# Shaping a nanobody against a bacterial BMC domain protein

Our starting design was a 117-residue nanobody that sat against a mostly helical patch of a bacterial BMC domain protein. Nothing was measured at the bench: every structure and every effect on binding was a model's prediction.

The target: MPLKTPMFKAPDLTIQPEAFAGLEVSGIPRGLVCLDALVKKAASRIVLANPVSPGKFLILIDGTVAEVEESLLEAERIAGDQLIDRFFLPFAHSQLEAGVFGLTNVKSDDSLGIVECATTCAGIRSCDAALKASEVQLLVIHLSAGIGGKCWYAFAGELYDVQASVLAATNAIDQGGKLLGSEIIPAPHPEFLESLGLG

The starting nanobody: QVQLQESGGGLVEAGGSLRLSCLGSGLTFSLKVMGWFRQAPGKEREFVASINVSVGPTNYADSVKGRFTISRDNAKNTVYLQMSSLKPEDTAVYYCAGLGSRNTAVWGQGTQVTVSS

Modelled complex:
Amino acid sequence: MPLKTPMFKAPDLTIQPEAFAGLEVSGIPRGLVCLDALVKKAASRIVLANPVSPGKFLILIDGTVAEVEESLLEAERIAGDQLIDRFFLPFAHSQLEAGVFGLTNVKSDDSLGIVECATTCAGIRSCDAALKASEVQLLVIHLSAGIGGKCWYAFAGELYDVQASVLAATNAIDQGGKLLGSEIIPAPHPEFLESLGLG
Amino acid sequence: QVQLQESGGGLVEAGGSLRLSCLGSGLTFSLKVMGWFRQAPGKEREFVASINVSVGPTNYADSVKGRFTISRDNAKNTVYLQMSSLKPEDTAVYYCAGLGSRNTAVWGQGTQVTVSS
């Protein structure tokens, strides 16, 4: 890629950080200033820092609760009027970061919960809530690319667990008005699963 | 139109107990799952517990496991949250919610629970 994201590497997933956070900035130049400022402020690990559709800048960080909070607050201050959204998840669910990098390794014929959000941050925030509300497995989380800056994710489990997790996800998004839709597919057809690489 | 109404909130001393009730009403009442959420001052509303109203399985947030019990009385269209061993950090407005047939949430108006030290 012509403009390389300096910290664009898969993270060491054996590290279990205390907190996961991020922000979306509407201007790429401002996003790069935010990135520089947050690494100067505290020793947070950069999980992802990249331009994404539709031309916004996404920054994801992890580390200790204190370091991540300090870095996030500084980045928010710099982002100012260009801040689209942010999230701060102390003790985020362990499946979440692996899902962001497409490293979830679950194939499932269980029932599915599917949620779509207006921003990447709302998607990550609500996905964490869904994963914490019941015993479901994250299958995929899709951040922004090719879908106009939206986020969607899918998780699998027993129908009653999926229902509980969809309720928790809608709660987490509802307070920002960023929920675009949610659906539940009980016992999905094998050809459906195959076509999505879940079978 | 499904409507949810909470009751049973109030002031209670730490270590005490309280039971919240959530009454569902409406001519086409058909919730799949019901749950309790809570919002402390200055914090986001968080999941507490849920129950599948048809088959009965429950889920709990880690912070309340072993202290809170969700149950249902389908004949009365009511879900209960029995809270015991209450702590000051349980102080919040408690909301009842349910997931309808369109997988959209329905919310009550909330009931205040205050746990004094």

Numbering runs sequentially along each chain, not by an antibody scheme. The nanobody's framework supplied much of the interface: F37, R45 and W107 gathered around target N171, and F47 lay on target A133. In CDR1, K32 and V33 met target Q163. In CDR2, N52 and P57 rested on target Y160, and N59 hydrogen-bonded to target D161. In CDR3, L99 touched target Q163 and V166, while N103 reached a target strand at S182 and I184.

## Round 1: N59K and N103K

When N59K and N103K were introduced into the template, our best design so far, predicted binding was greatly weakened. N59 had bonded to target D161, and the backbone of N103 to target S182. The variant could not be placed reliably, so we could neither read the lysines' contacts nor blame either alone.

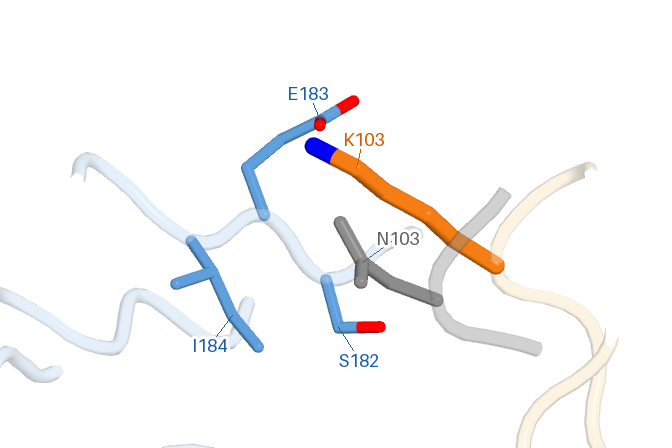
N103K laid onto the earlier pose near target S182, E183 and I184, with the old side chain gray, the new one orange and target residues blue. Only one of the repeated predictions is pictured each time, with dashes for its possible hydrogen bonds; only those that persist from model to model count as bonds in the text.

## Round 2: N59L

The computed effect of N59L was strongly unfavorable. Leucine kept the packing on target S134, but its hydrocarbon side chain could not make asparagine's hydrogen bond to target D161. Leaving that carboxylate without its partner probably explained the cost.

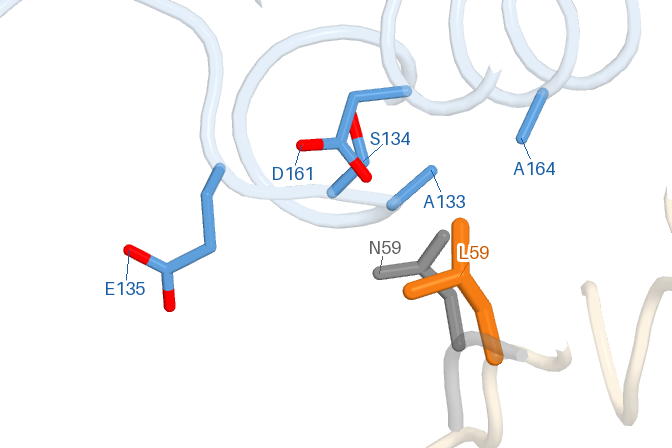
N59L beside target S134, D161 and A164.

## Round 3: N59S and L99Y

The nanobody with N59S and L99Y was a far weaker predicted hit than the template. No trustworthy pose emerged. Serine may have been too short to reach target D161, or tyrosine too large for leucine's place on target Q163 and V166.

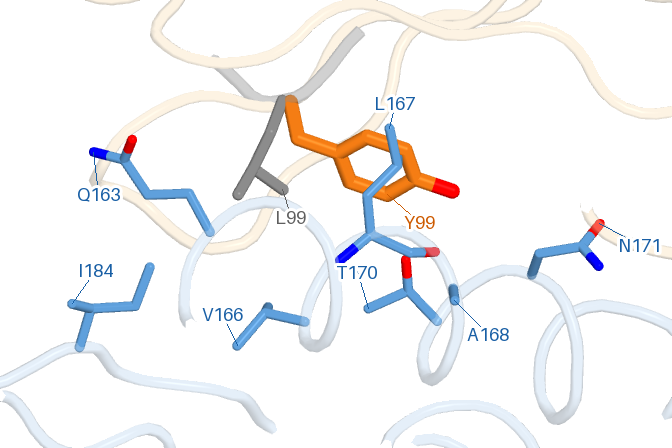
L99Y laid onto the earlier pose near target Q163, V166 and L167.

## Round 4: T104R

The T104R variant was expected to bind more weakly than the template. Neither threonine nor arginine at this CDR3 position held a steady target contact. Elsewhere, binder K32 lost its packing on target Q163, so the effect may have been indirect.

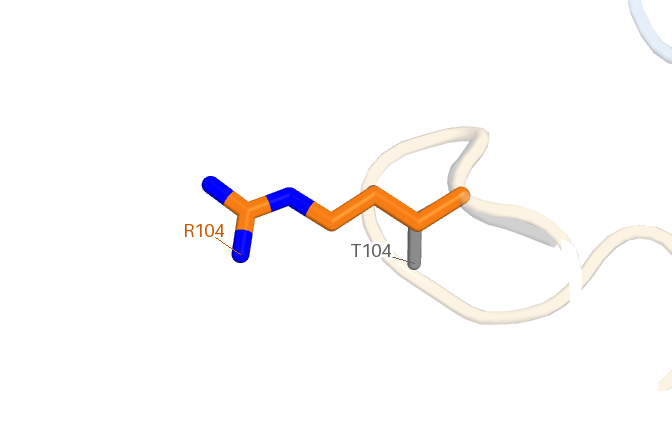
T104R, with no target residue close enough to draw.

## Round 5: N103Q

When N103Q went in, predicted binding was essentially unchanged. The backbone hydrogen bond to target S182 disappeared, but the longer glutamine lay against target V166, S182 and I184, and binder R45 gained packing on target N171. These changes may have balanced out, and the template kept its asparagine.

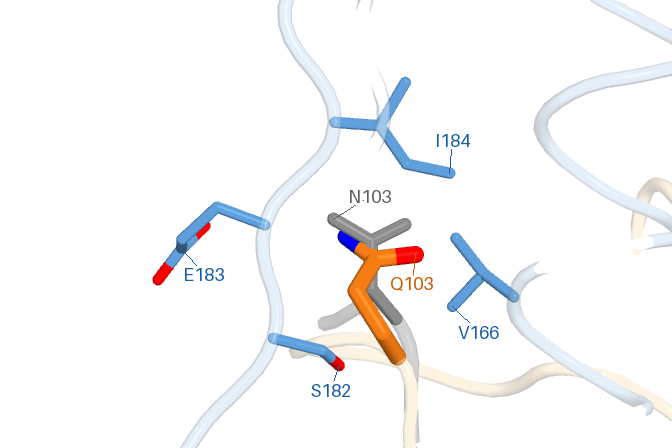
N103Q among target V166, S182, E183 and I184.

## Round 6: L31P and N103G

For L31P with N103G, the modelled effect was very unfavorable. L31 had made no lasting target contact, whereas N103 had held the target strand, and the variant's placement was uncertain. Proline restricts a backbone and glycine loosens it, so either could have disturbed its loop.

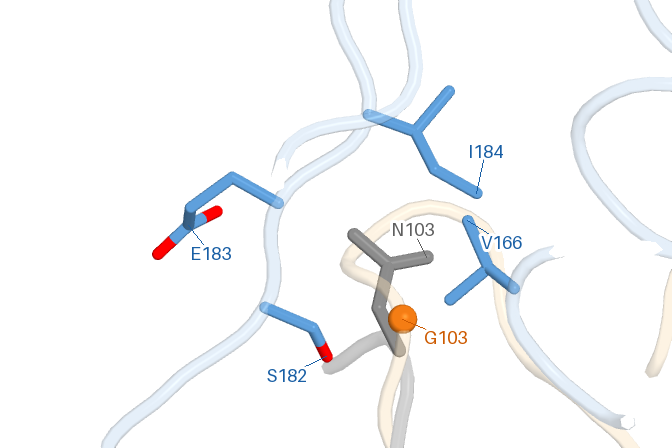
N103G near target V166, S182, E183 and I184.

## Round 7: N103H

With N103H, the nanobody was predicted to be a much weaker hit. Yet histidine kept the backbone bond to target S182 and the packing on I184, and added packing on E183. The contacts did not explain this loss.

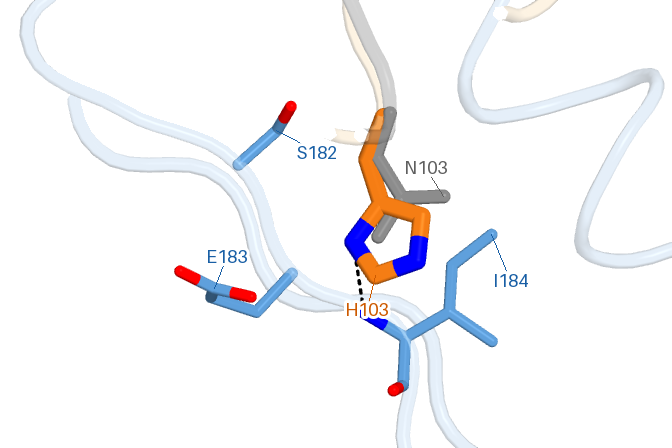
N103H beside target S182, E183 and I184.

## Round 8: N52S

The N52S variant was expected to bind more tightly than the template. Asparagine had rested on target Y160 and hydrogen-bonded to target Q163; serine only grazed Y160. Lost contacts hardly account for a gain, though a smaller polar side chain may have let CDR2 settle more comfortably. This variant became the template.

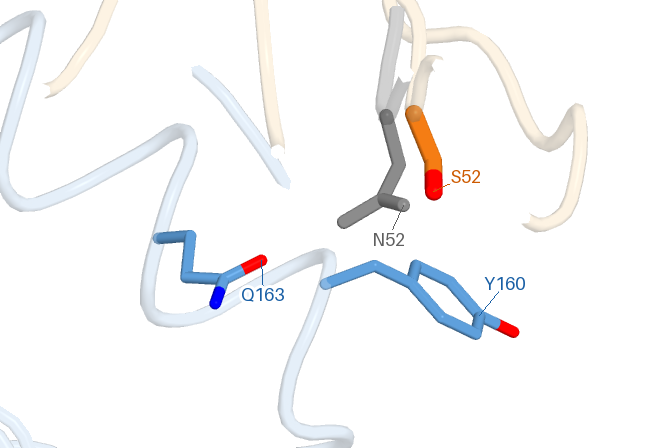
N52S near target Y160 and Q163.

## Round 9: V33F and N103I

When V33F and N103I were added, predicted binding fell sharply. In this template, V33 had fitted against target Q163 and A164, and N103 still held the strand. The variant had no dependable pose. A phenyl ring may have crowded the target helix, or branched isoleucine may have suited the strand poorly.

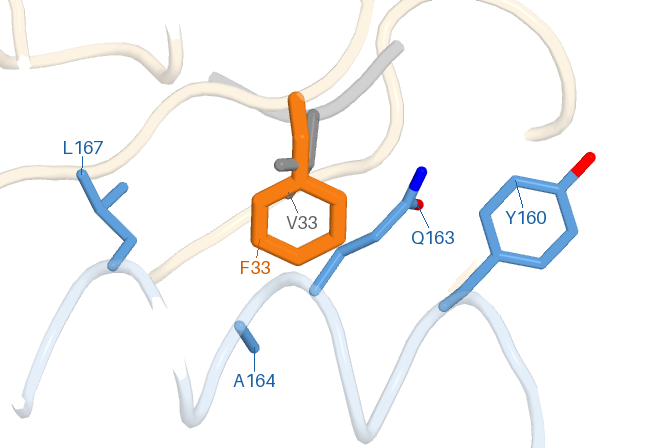
V33F near target Y160, Q163, A164 and L167.

## Round 10: P57L

P57L had a strongly unfavorable effect on computed binding. Proline and leucine both lay against target Y160, so the contacts offered no clear reason. Perhaps leucine projected too far for the space beside that ring.

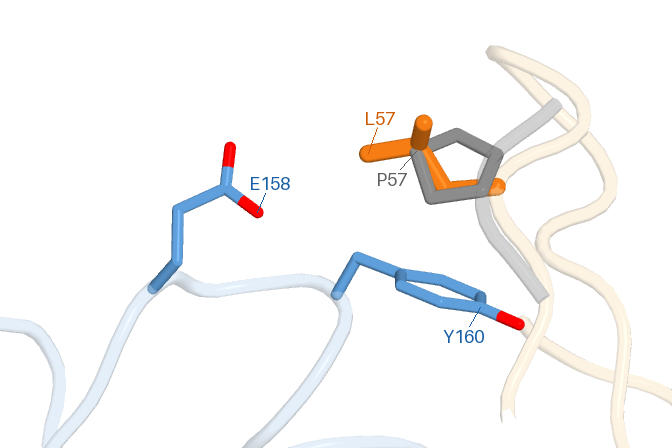
P57L beside target E158 and Y160.

## Round 11: V33A and P57G

The nanobody carrying V33A and P57G was a stronger predicted hit than the template. Alanine kept valine's contact with target Q163 but not A164, and glycine only brushed target Y160, where proline had packed. Binder L99 also let go of target V166.

In return, binder S50 reached target A164, and binder S52 now lay against target Y160 and hydrogen-bonded to Q163. Trimming side chains seemed to let their neighbors engage. Both substitutions were carried forward, with the credit shared.

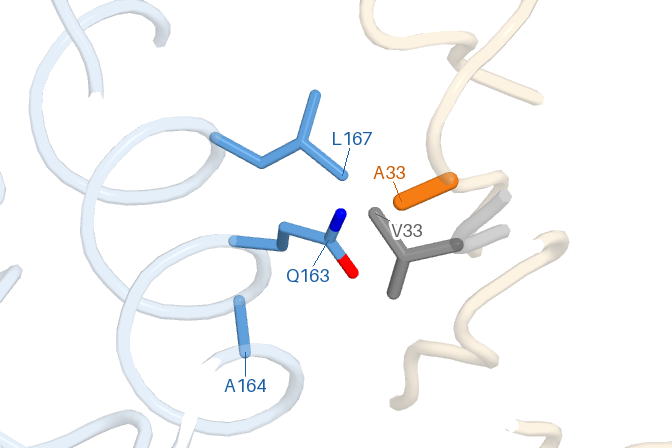
V33A near target Q163, A164 and L167.

## Round 12: K32N and G35W

The variant with K32N and G35W was expected to bind far more weakly. K32 had only skimmed target Q163, and G35 target L167; their replacements could not be located with confidence. Tryptophan plausibly needed more room than the helix left, though its effect was not isolated.

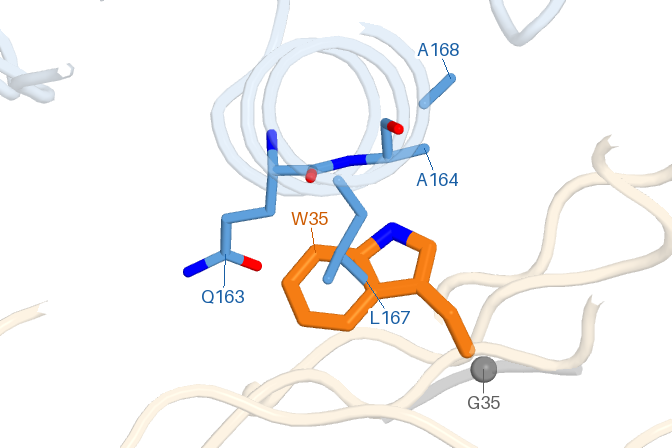
G35W laid onto the earlier pose near target Q163, A164, L167 and A168.

## Round 13: A33V and T58A

When A33V and T58A were introduced, modelled binding stayed about the same. The restored valine touched target L167 as well as Q163, while position 58 remained at the fringe of target Y160. Binder L99 traded target Q163 for V166, and binder N103 exchanged packing on target E183 and I184 for a hydrogen bond to the S182 backbone.

This hinted that alanine was not essential at position 33, although T58A complicated the comparison. Neither substitution was kept.

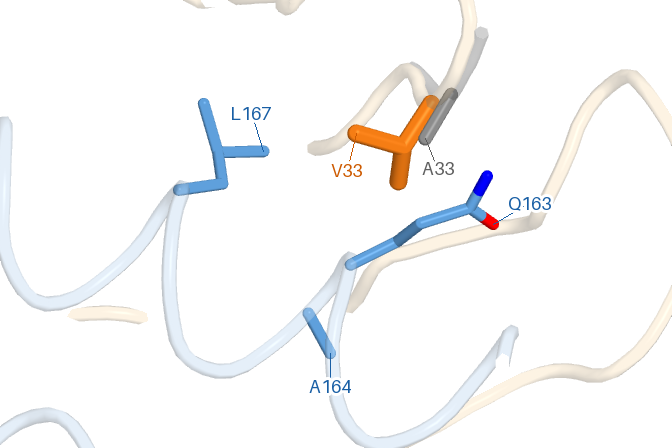
A33V beside target Q163, A164 and L167.

## Round 14: K32R and L99M

The predicted effect of K32R with L99M was heavily unfavorable. K32 had made only glancing contact with target Q163, while L99 had nestled against target Q163 and L167. The new complex was too uncertain to interpret, so why these conservative substitutions cost so much remained unclear.

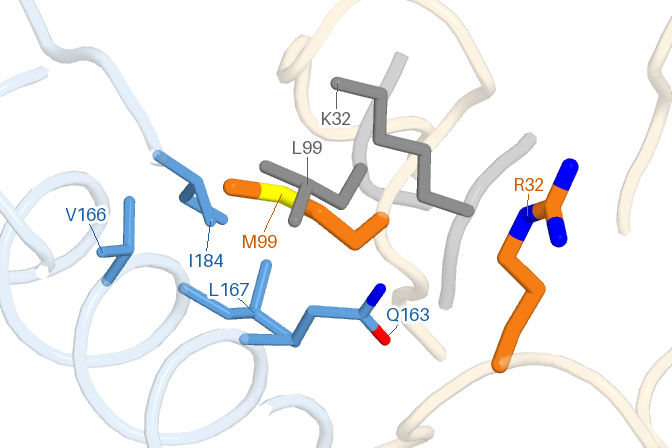
L99M and K32R near target Q163, V166, L167 and I184.

## Round 15: G57Y

With G57Y, the nanobody was a far weaker computed hit than the template. Where glycine had scarcely met target Y160, tyrosine pressed on Y160 and D161 and hydrogen-bonded to D161. But binder A33 lost its packing on target Q163, S50 its packing on target A164, and S52 its bond to target Q163. The ring apparently made its contacts at its neighbors' expense.

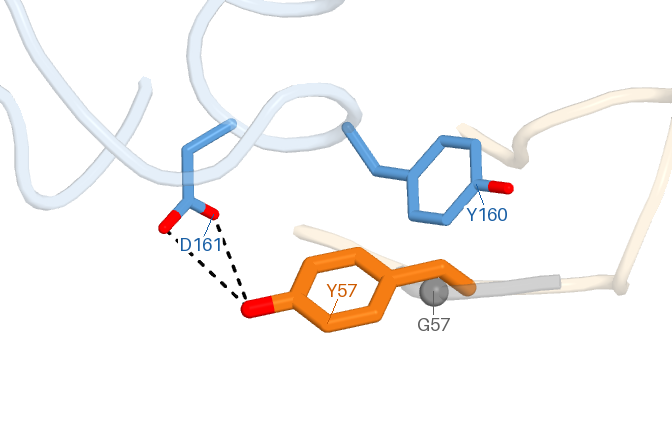
G57Y beside target Y160 and D161.

## The resulting design: V33A, N52S and P57G

The best design overall came from round 11 and carried V33A, N52S and P57G. It was predicted to bind better than the start, with a confidently modelled interface.

Its sequence: QVQLQESGGGLVEAGGSLRLSCLGSGLTFSLKAMGWFRQAPGKEREFVASISVSVGGTNYADSVKGRFTISRDNAKNTVYLQMSSLKPEDTAVYYCAGLGSRNTAVWGQGTQVTVSS

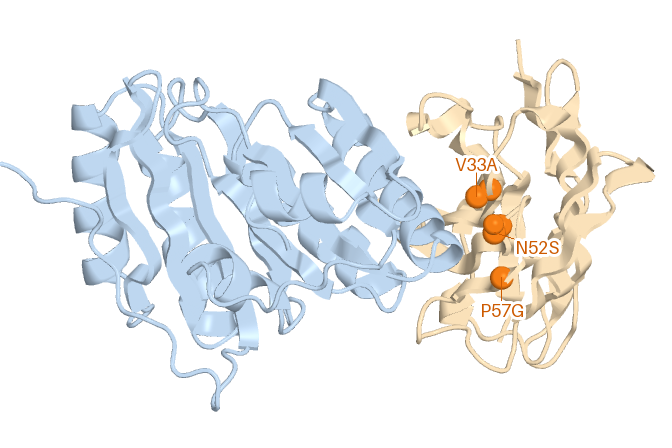
The whole final complex, with the target pale blue, the binder pale orange and the side chains that differ from the start as orange spheres.

So what did this target want? The predictions favored designs with aromatic framework residues on its helical face: F37 on target L167, A168 and N171, F47 on target A133, A164 and A168, and W107 on target N171, where R45 also hydrogen-bonded. Those positions were never varied, so their importance rested on contacts alone.

Around target Y160 and Q163, the predictions favored small binder residues: serine at 52, and glycine at 57 together with alanine, or possibly valine, at 33. They favored asparagine at 59 as a partner for target D161, and an amide at 103, asparagine or glutamine, along the target strand. Leucine remained the choice at 99, though its alternatives came only in paired substitutions.

They disfavored leucine or tyrosine at 57, leucine at 59, histidine at 103, arginine at 104 and, less certainly, large rings at 33 or 35. On this surface, leaving room for neighboring residues often seemed worth more than adding a contact.